# Design review: an antibody Fv against a YlxR domain-containing protein

The site on this YlxR domain-containing protein, from the Terrabacteria group, posed a problem of mixed chemistry. Lysines, an arginine and acidic side chains lay among prolines, aliphatic groups and aromatic rings, spread over helices, strands and loops. A binder had to cover the nonpolar surface while leaving nearby polar groups either a partner or access to water.

Target sequence: MARKKKIPVRTCLGCQEKQSKRELVRIVRTPESEIKLDPTGKANGRGTYVCPSEDCLEKALKKDKLKKALNTGVSEEEKEKIRTEWDQFQK

Starting Fv: VH: QVQLQQSGPRLVRPSQTLSLTCAISGDSISNEGIAISWIRQSPSRGLEWLGRTLYFLGWTNDYAVSVKSRITVNPDTSRNQFTLQLNSVTPEDTALYYCARSGLFAISQPLKYWGQGTLVTVSS VL: QSALTQPASVSGSPGQSITISCTGTSSDVGGGYYVTWYQQHPDKAPKVLLYYDNRRPSGVSSRFSGSKSGNTASLTISGLQAEDQADYHCSSINDDDGWVFGGGTKLTVL

The two are predicted to dock like this:
Amino acid sequence: MARKKKIPVRTCLGCQEKQSKRELVRIVRTPESEIKLDPTGKANGRGTYVCPSEDCLEKALKKDKLKKALNTGVSEEEKEKIRTEWDQFQK
Amino acid sequence: QVQLQQSGPRLVRPSQTLSLTCAISGDSISNEGIAISWIRQSPSRGLEWLGRTLYFLGWTNDYAVSVKSRITVNPDTSRNQFTLQLNSVTPEDTALYYCARSGLFAISQPLKYWGQGTLVTVSS
Amino acid sequence: QSALTQPASVSGSPGQSITISCTGTSSDVGGGYYVTWYQQHPDKAPKVLLYYDNRRPSGVSSRFSGSKSGNTASLTISGLQAEDQADYHCSSINDDDGWVFGGGTKLTVL
Repeated sequence: MARKKKIPVRTCLGCQEKQSKRELVRIVRTPESEIKLDPTGKANGRGTYVCPSEDCLEKALKKDKLKKALNTGVSEEEKEKIRTEWDQFQK
Repeated sequence: QVQLQQSGPRLVRPSQTLSLTCAISGDSISNEGIAISWIRQSPSRGLEWLGRTLYFLGWTNDYAVSVKSRITVNPDTSRNQFTLQLNSVTPEDTALYYCARSGLFAISQPLKYWGQGTLVTVSS
Repeated sequence: QSALTQPASVSGSPGQSITISCTGTSSDVGGGYYVTWYQQHPDKAPKVLLYYDNRRPSGVSSRFSGSKSGNTASLTISGLQAEDQADYHCSSINDDDGWVFGGGTKLTVL
């Protein structure tokens, strides 16, 4: 009897609800210290997850949440870049 | 406005390769933010997802298990289109073939834009 | 054979409410994957009706609503109208098979 592969669940940084990681939008800090959205889930780096909703994105961008999750400083300019990518990836 | 225009032959003989093209207007396929899926529809099996192609730090293809050994999707950035190739076809590959576009979010993001469909018959 | 189970047909009279079910397994609908519903009129491509279980795209009537419990997702159409007569398809991600679809439901309006 073959053992089924189980996809991990992750917690949304914005709303704290759990979901399959494949249904969450990953925000990653790459080894080159770039902060980006990762639609493949396969980019190298430390990542955190957000539900695919603008409410959850804005909650995740408040205060130091992203800084703590990615263990790196995140400027307001970098947060705005994330918002721009978010809009682009929803097109 | 994003539009998907399909082209390709409507009759293919068994054992040959089915080749279909999906041209996109209104957006560049090399922008990070576009994913194209191929879906087919037949009376006996309904809707079937065949694969997805997207650009993020390089081109990525995800193919359905049922066709993975026979399918290839190739981007053509100069013509802003994707070409589906399905090798070694049989009459069971007879279907209405669609290309459809989604965003690059969660794996279940909706297919918002659909091509007009191409009915492909596989018979001798 | 479809991976997700839908009734083959459902019927109702104008003004009534109907529900179309979509049943999968713990590896898809019940596995933390969102369900998408498509509406398809004859000779047309499918159109997104609901996504992420219960979100309506711009332009889709609030008469369409979605819910999910366990391994079963439901599409509810209230205030049935003649133009709702169409085929309805559900879809989900499956851990092993990628995107999977239900067999489709033909809705007949009296």

All structures and outcomes here were predicted, and none was measured. Binder residues are labelled VH or VL, and numbering runs sequentially along each chain instead of following an antibody scheme. Each round was compared with the working design, the best found up to that point.

## 1. VL Y33F

According to the prediction, VL Y33F in CDR-L1 made the binder no better or worse at holding the target. The tyrosine had hydrogen-bonded to target Arg22 and rested against Arg22 and Glu23. Phenylalanine, lacking the hydroxyl, gave up that bond and lay against target Ile7, Ser20 and Glu23. Either the bond was worth little or the new packing made up for it. The starting Fv remained the working design.

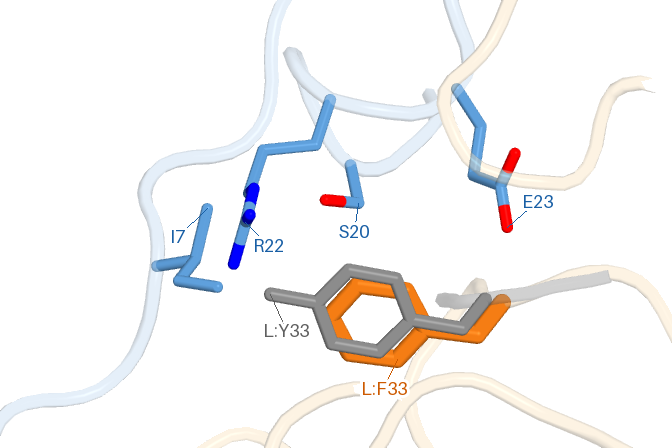
VL Y33F, with the old side chain in gray, the new one in orange, and target Ile7, Ser20, Arg22 and Glu23 in blue. Each close-up shows one of several predicted models, with close polar atoms joined by dashes; the text goes by what most predictions agree on, which may be fewer bonds.

## 2. VL Y34H

With VL Y34H in CDR-L1, the binder was expected to hold the target more loosely. Histidine kept the backbone hydrogen bond and packing with target Glu23, but lost the tyrosine's hydrogen bond to target Gln19 and its contact with Pro52. Hydrogen bonds around target Arg22 also rearranged. The smaller ring probably could not span the same surface, and tyrosine was retained.

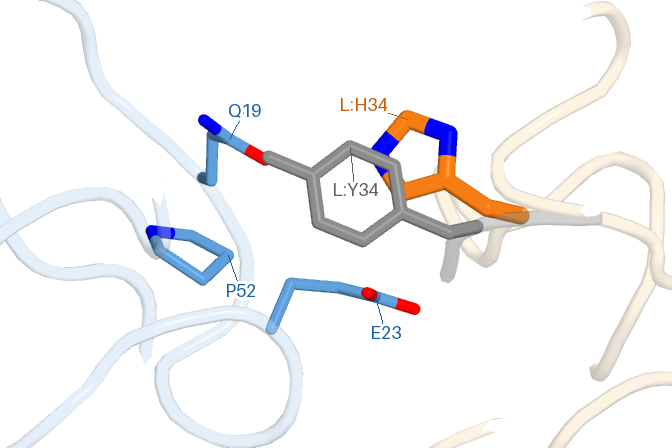
VL Y34H beside target Gln19, Glu23 and Pro52.

## 3. VL D95E

VL D95E in CDR-L3 was predicted to leave binding essentially unchanged. The aspartate had only grazed target Lys5, Ile7 and Arg22. The longer glutamate reached target Lys6 to form a salt bridge, while VL Tyr33 lost its hydrogen bond to target Arg22. Surface salt bridges often yield little because both partners are already well hydrated, which may have applied here. The mutation was not kept.

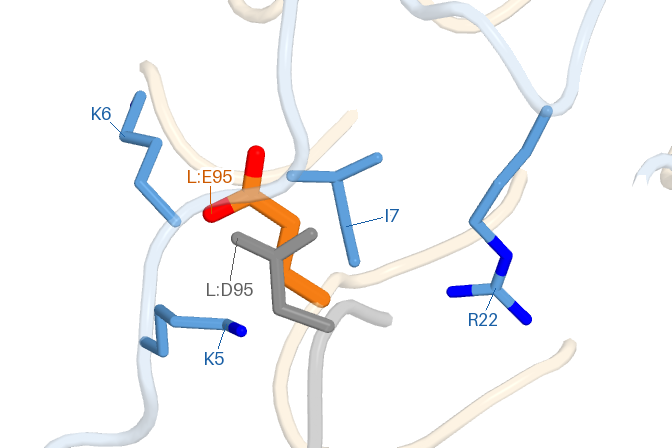
VL D95E with target Lys5, Lys6, Ile7 and Arg22.

## 4. VH F56Y

The prediction indicated that VH F56Y in CDR-H2 made the binder better at holding the target. Phenylalanine had lain along the target from Lys36 to Thr40. Tyrosine kept the packing from Asp38 to Thr40 and added hydrogen bonds to target Asp38 and the backbone of Leu37. Nearby, VH Leu57 met target Ala43 and VH Thr60 hydrogen-bonded to target Lys42, although some packing on target Phe89 was lost.

A ring tipped with a hydroxyl seemed to suit this stretch, where a proline offered nonpolar surface next to hydrogen-bonding groups. The variant became the working design.

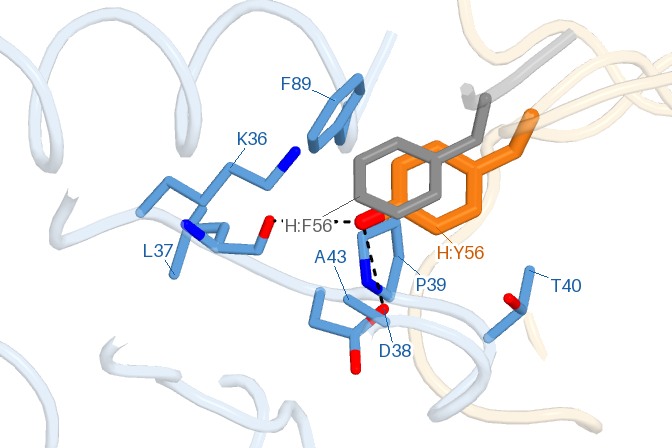
VH F56Y with target Lys36 through Thr40, Ala43 and Phe89.

## 5. VH Q109W

Once VH Q109W was introduced into CDR-H3, the modelled binding became looser. Glutamine had brushed target Phe89 and Gln90, and tryptophan made only marginal contact with Gln90. The large ring thus found no new packing, but the contacts did not explain the decline. Glutamine stayed.

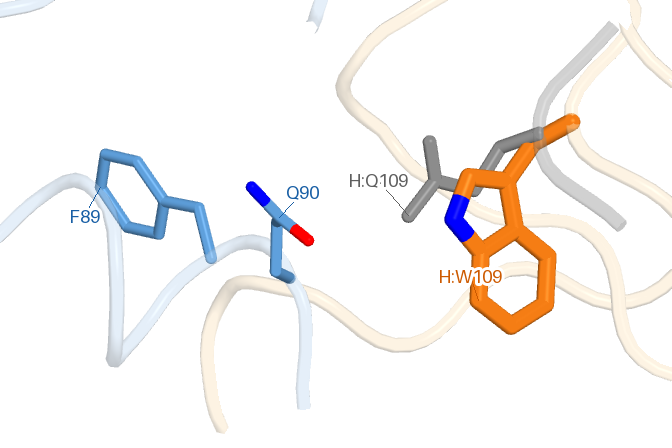
VH Q109W near target Phe89 and Gln90.

## 6. VH L104I

In the computational screen, VH L104I in CDR-H3 was predicted to leave binding about the same. Both isomers touched target Pro39 and formed a backbone-to-backbone hydrogen bond with target Phe89. Isoleucine and VH Tyr56 gained packing against that phenylalanine, while VH Asp27 lost a salt bridge to target Lys91. The position appeared to accept either branching pattern, perhaps because its hydrogen bond came from the main chain. Leucine was retained.

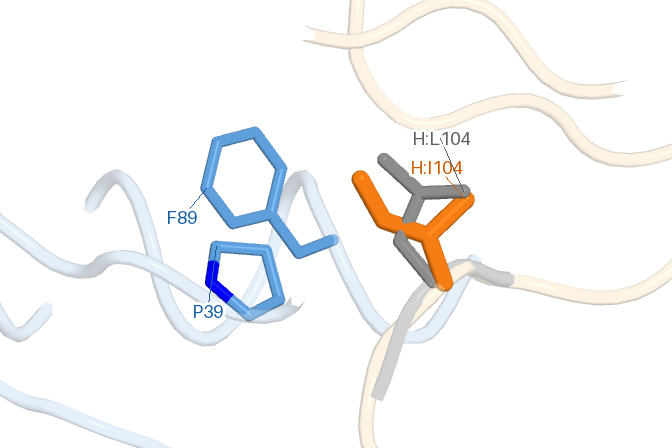
VH L104I with target Pro39 and Phe89.

## 7. VL Y52N

By the prediction, VL Y52N in CDR-L2 left the binder worse at holding the target. The tyrosine had packed against target Pro52, which asparagine scarcely reached. VH Ile107 also lost contact with target Glu23, and VL Tyr34 lost its hydrogen bond to target Gln19. Aromatic faces pair well with proline rings, and a short polar amide was probably a poor substitute. The mutation was discarded.

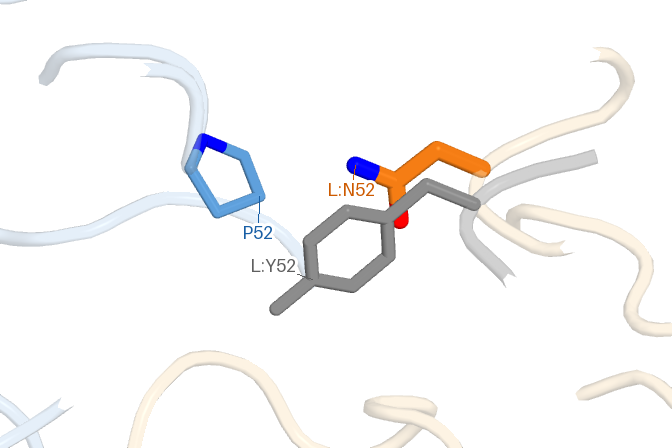
VL Y52N beside target Pro52.

## 8. VH Y56K, VL Y52W and VL D95L

With VH Y56K, VL Y52W and VL D95L combined, the binder was predicted to bind far more loosely. No reliable arrangement of the complex emerged, so the new contacts were unknown. Lysine removed the ring and hydroxyl that had engaged target Leu37 through Thr40, tryptophan enlarged the side chain facing target Pro52, and leucine replaced a charge near target Ile7. The loss of VH Tyr56 was a plausible cause, but no mutation could be blamed individually. None was carried forward.

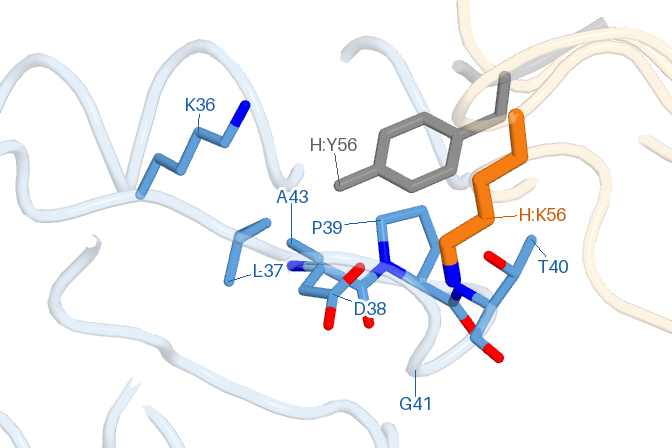
VH Y56K, with the variant laid onto the earlier design's pose, beside target Lys36 through Gly41 and Ala43.

## 9. VH F105S

VH F105S in CDR-H3 was predicted to weaken binding greatly. The phenylalanine had sat among target Val25, Leu37, Pro52, Trp86, Phe89 and Gln90, a largely hydrophobic pocket assembled from distant parts of the sequence. The serine variant could not be placed on the target with confidence. A small polar side chain presumably left the pocket unfilled, suggesting that this position anchored the interface. The working design kept its phenylalanine.

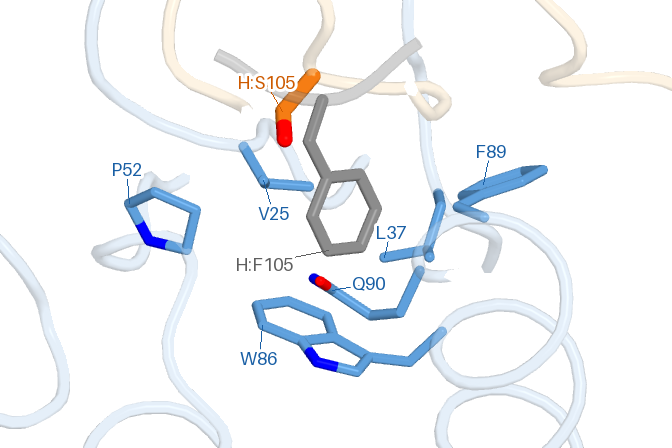
VH F105S with target Val25, Leu37, Pro52, Trp86, Phe89 and Gln90.

## 10. VL Y33D

According to the prediction, VL Y33D made little difference to the binder's hold on the target. In the working design, the tyrosine lay against target Ser20, Arg22 and Glu23. Aspartate formed a salt bridge with target Arg22, as did VL Asp95, but it also brought a negative charge close to target Glu23. Attraction may have been offset by repulsion and reduced packing. Together with round 1, this suggested a tolerant position, and the working design was left alone.

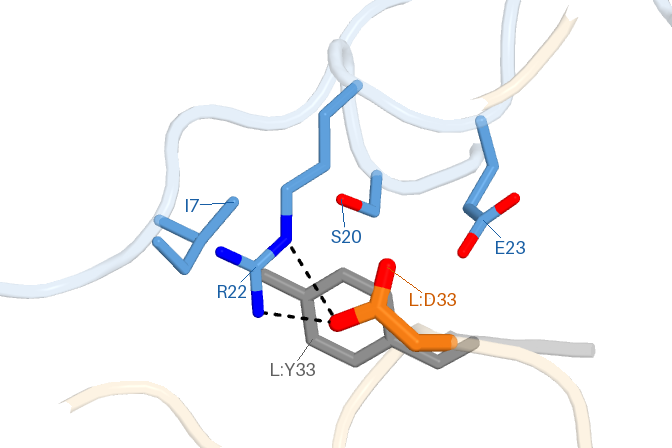
VL Y33D among target Ile7, Ser20, Arg22 and Glu23.

## 11. VH D27G, VH Y56H and VH L57V

Once VH D27G, VH Y56H and VH L57V were made together, the computed binding was looser. In CDR-H1, glycine gave up the salt bridge to target Lys91. In CDR-H2, histidine touched target Pro39, Thr40 and Phe89 but lacked the tyrosine's hydrogen bonds to Leu37 and Asp38. Valine made no lasting contact where leucine had met target Lys42 and Ala43. VL Tyr34 also lost its bond to target Gln19. Any of these losses could have contributed, and the set was dropped.

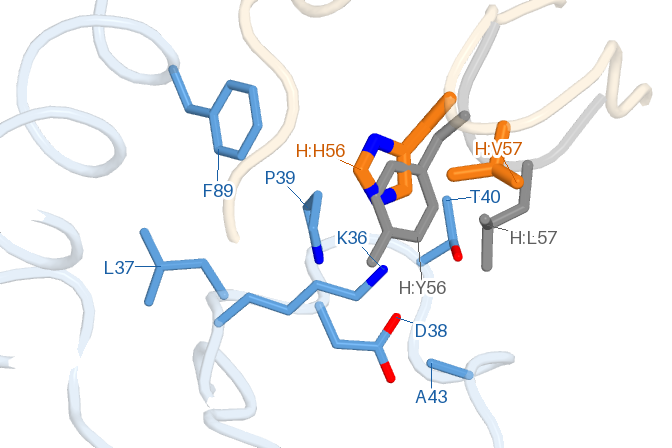
VH Y56H and VH L57V with target Lys36 through Thr40, Ala43 and Phe89.

## 12. VL D95V

In the screen, VL D95V was predicted to strengthen binding. Aspartate had only skimmed target Ile7 and Arg22, whereas valine settled against Ile7. VL Tyr33 joined it there, VH Tyr56 gained contact with target Phe89, and VH Gln109 hydrogen-bonded to the backbone of target Gln90.

Despite the basic residues nearby, a compact nonpolar group apparently served better than either acid. Leucine at this position had been tried only alongside other mutations in round 8, so its own effect remained unknown. VL Val95 joined VH Tyr56 in the working design.

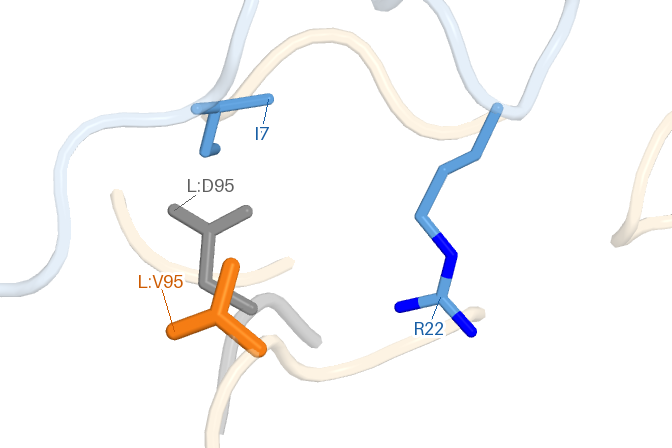
VL D95V beside target Ile7 and Arg22.

## 13. VH L54Y, VH F105L and VL G32Y

Together, VH L54Y, VH F105L and VL G32Y improved the binder's predicted hold on the target. VH Tyr54 in CDR-H2 packed against target Thr40, which leucine had hardly reached. VH Leu105 stayed in the pocket against target Val25, Trp86, Phe89 and Gln90, losing Pro52 but adding a main-chain hydrogen bond with Phe89. In CDR-L1, where glycine had made only glancing contact, VL Tyr32 covered target Val9, Lys18, Gln19 and Ser20 and formed a backbone-to-backbone hydrogen bond with Ser20.

The wider coverage by the tyrosines was a plausible source of the gain, although no mutation was tested alone. Unlike serine, leucine seemed to supply enough nonpolar bulk for the pocket, but that did not show it to be better than phenylalanine. All three mutations were carried forward.

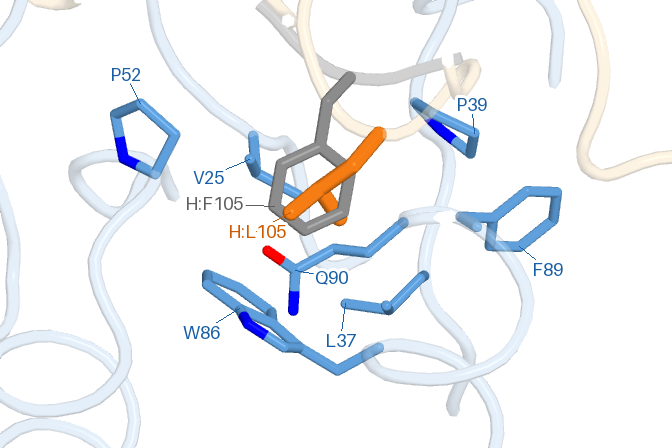
VH F105L with target Val25, Leu37, Pro39, Pro52, Trp86, Phe89 and Gln90.

## 14. VL G31Q

With VL G31Q in CDR-L1, the binder was expected to bind much as before. Glutamine, like glycine, only brushed target Ile7 and Ser20. Although adjacent to VL Tyr32, the added side chain apparently found no surface to engage. It was not adopted.

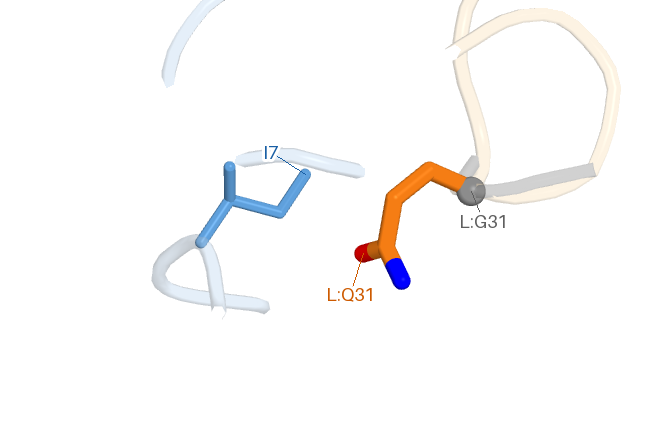
VL G31Q near target Ile7.

## 15. VL S26N, VL S27F and VL G31N

The CDR-L1 mutations VL S26N, VL S27F and VL G31N were predicted to leave binding about unchanged. Both asparagines stayed at the fringe of target Ile7. Phenylalanine packed against target Lys5 and Ile7 where serine had made little contact, but VL Tyr32 lost its backbone hydrogen bond with target Ser20. The gain and loss may have cancelled, and the working design stood.

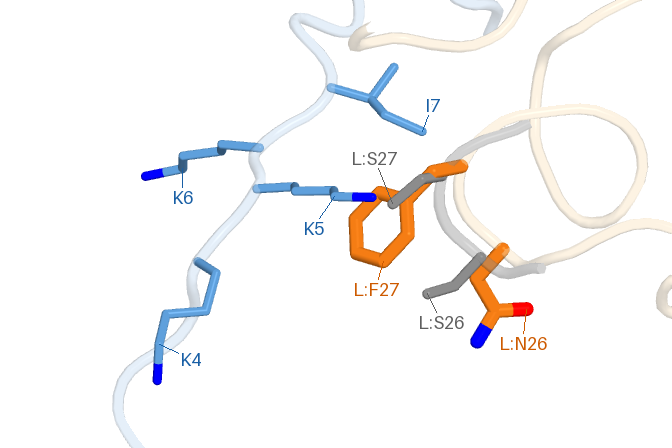
VL S27F and VL S26N with target Lys4, Lys5, Lys6 and Ile7.

## The resulting design

The best design overall came from round 13. It carried VH L54Y, F56Y and F105L with VL G32Y and D95V. Its predicted binding was far better than that of the starting Fv, and its interface was modelled with confidence.

Final Fv: VH: QVQLQQSGPRLVRPSQTLSLTCAISGDSISNEGIAISWIRQSPSRGLEWLGRTYYYLGWTNDYAVSVKSRITVNPDTSRNQFTLQLNSVTPEDTALYYCARSGLLAISQPLKYWGQGTLVTVSS VL: QSALTQPASVSGSPGQSITISCTGTSSDVGGYYYVTWYQQHPDKAPKVLLYYDNRRPSGVSSRFSGSKSGNTASLTISGLQAEDQADYHCSSINVDDGWVFGGGTKLTVL

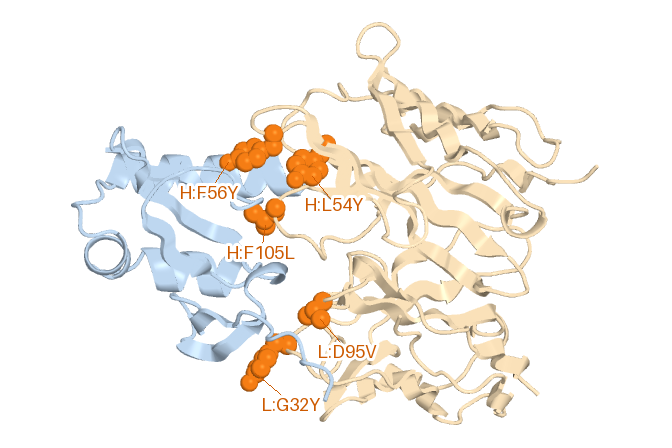
The whole final complex, with the target in pale blue, the binder in pale orange and the side chains that differ from the start as orange spheres.

## What this target wants from a binder

The predictions favored a substantial hydrophobic side chain, phenylalanine or leucine, at VH 105, in the pocket lined by target Val25, Trp86 and Phe89. Around that anchor they favored tyrosine: at VH 56 to pack on target Pro39 and hydrogen-bond to Asp38, at VL 34 to span target Gln19, Glu23 and Pro52, and at VL 52 to cover the same proline. Valine was preferred at VL 95, against target Ile7. Tyrosines at VH 54 and VL 32 extended the interface, but were supported only as part of a combination.

The predictions argued against putting a small polar residue in the pocket, shrinking VL Tyr34 or VL Tyr52, or placing tryptophan at VH 109. Both combinations that replaced VH Tyr56 also fared worse. New salt bridges from VL 33 or VL 95 and larger side chains at the edge of CDR-L1 brought no predicted gain. For all the charge on this surface, the favored designs relied on nonpolar packing with hydrogen bonds close beside it.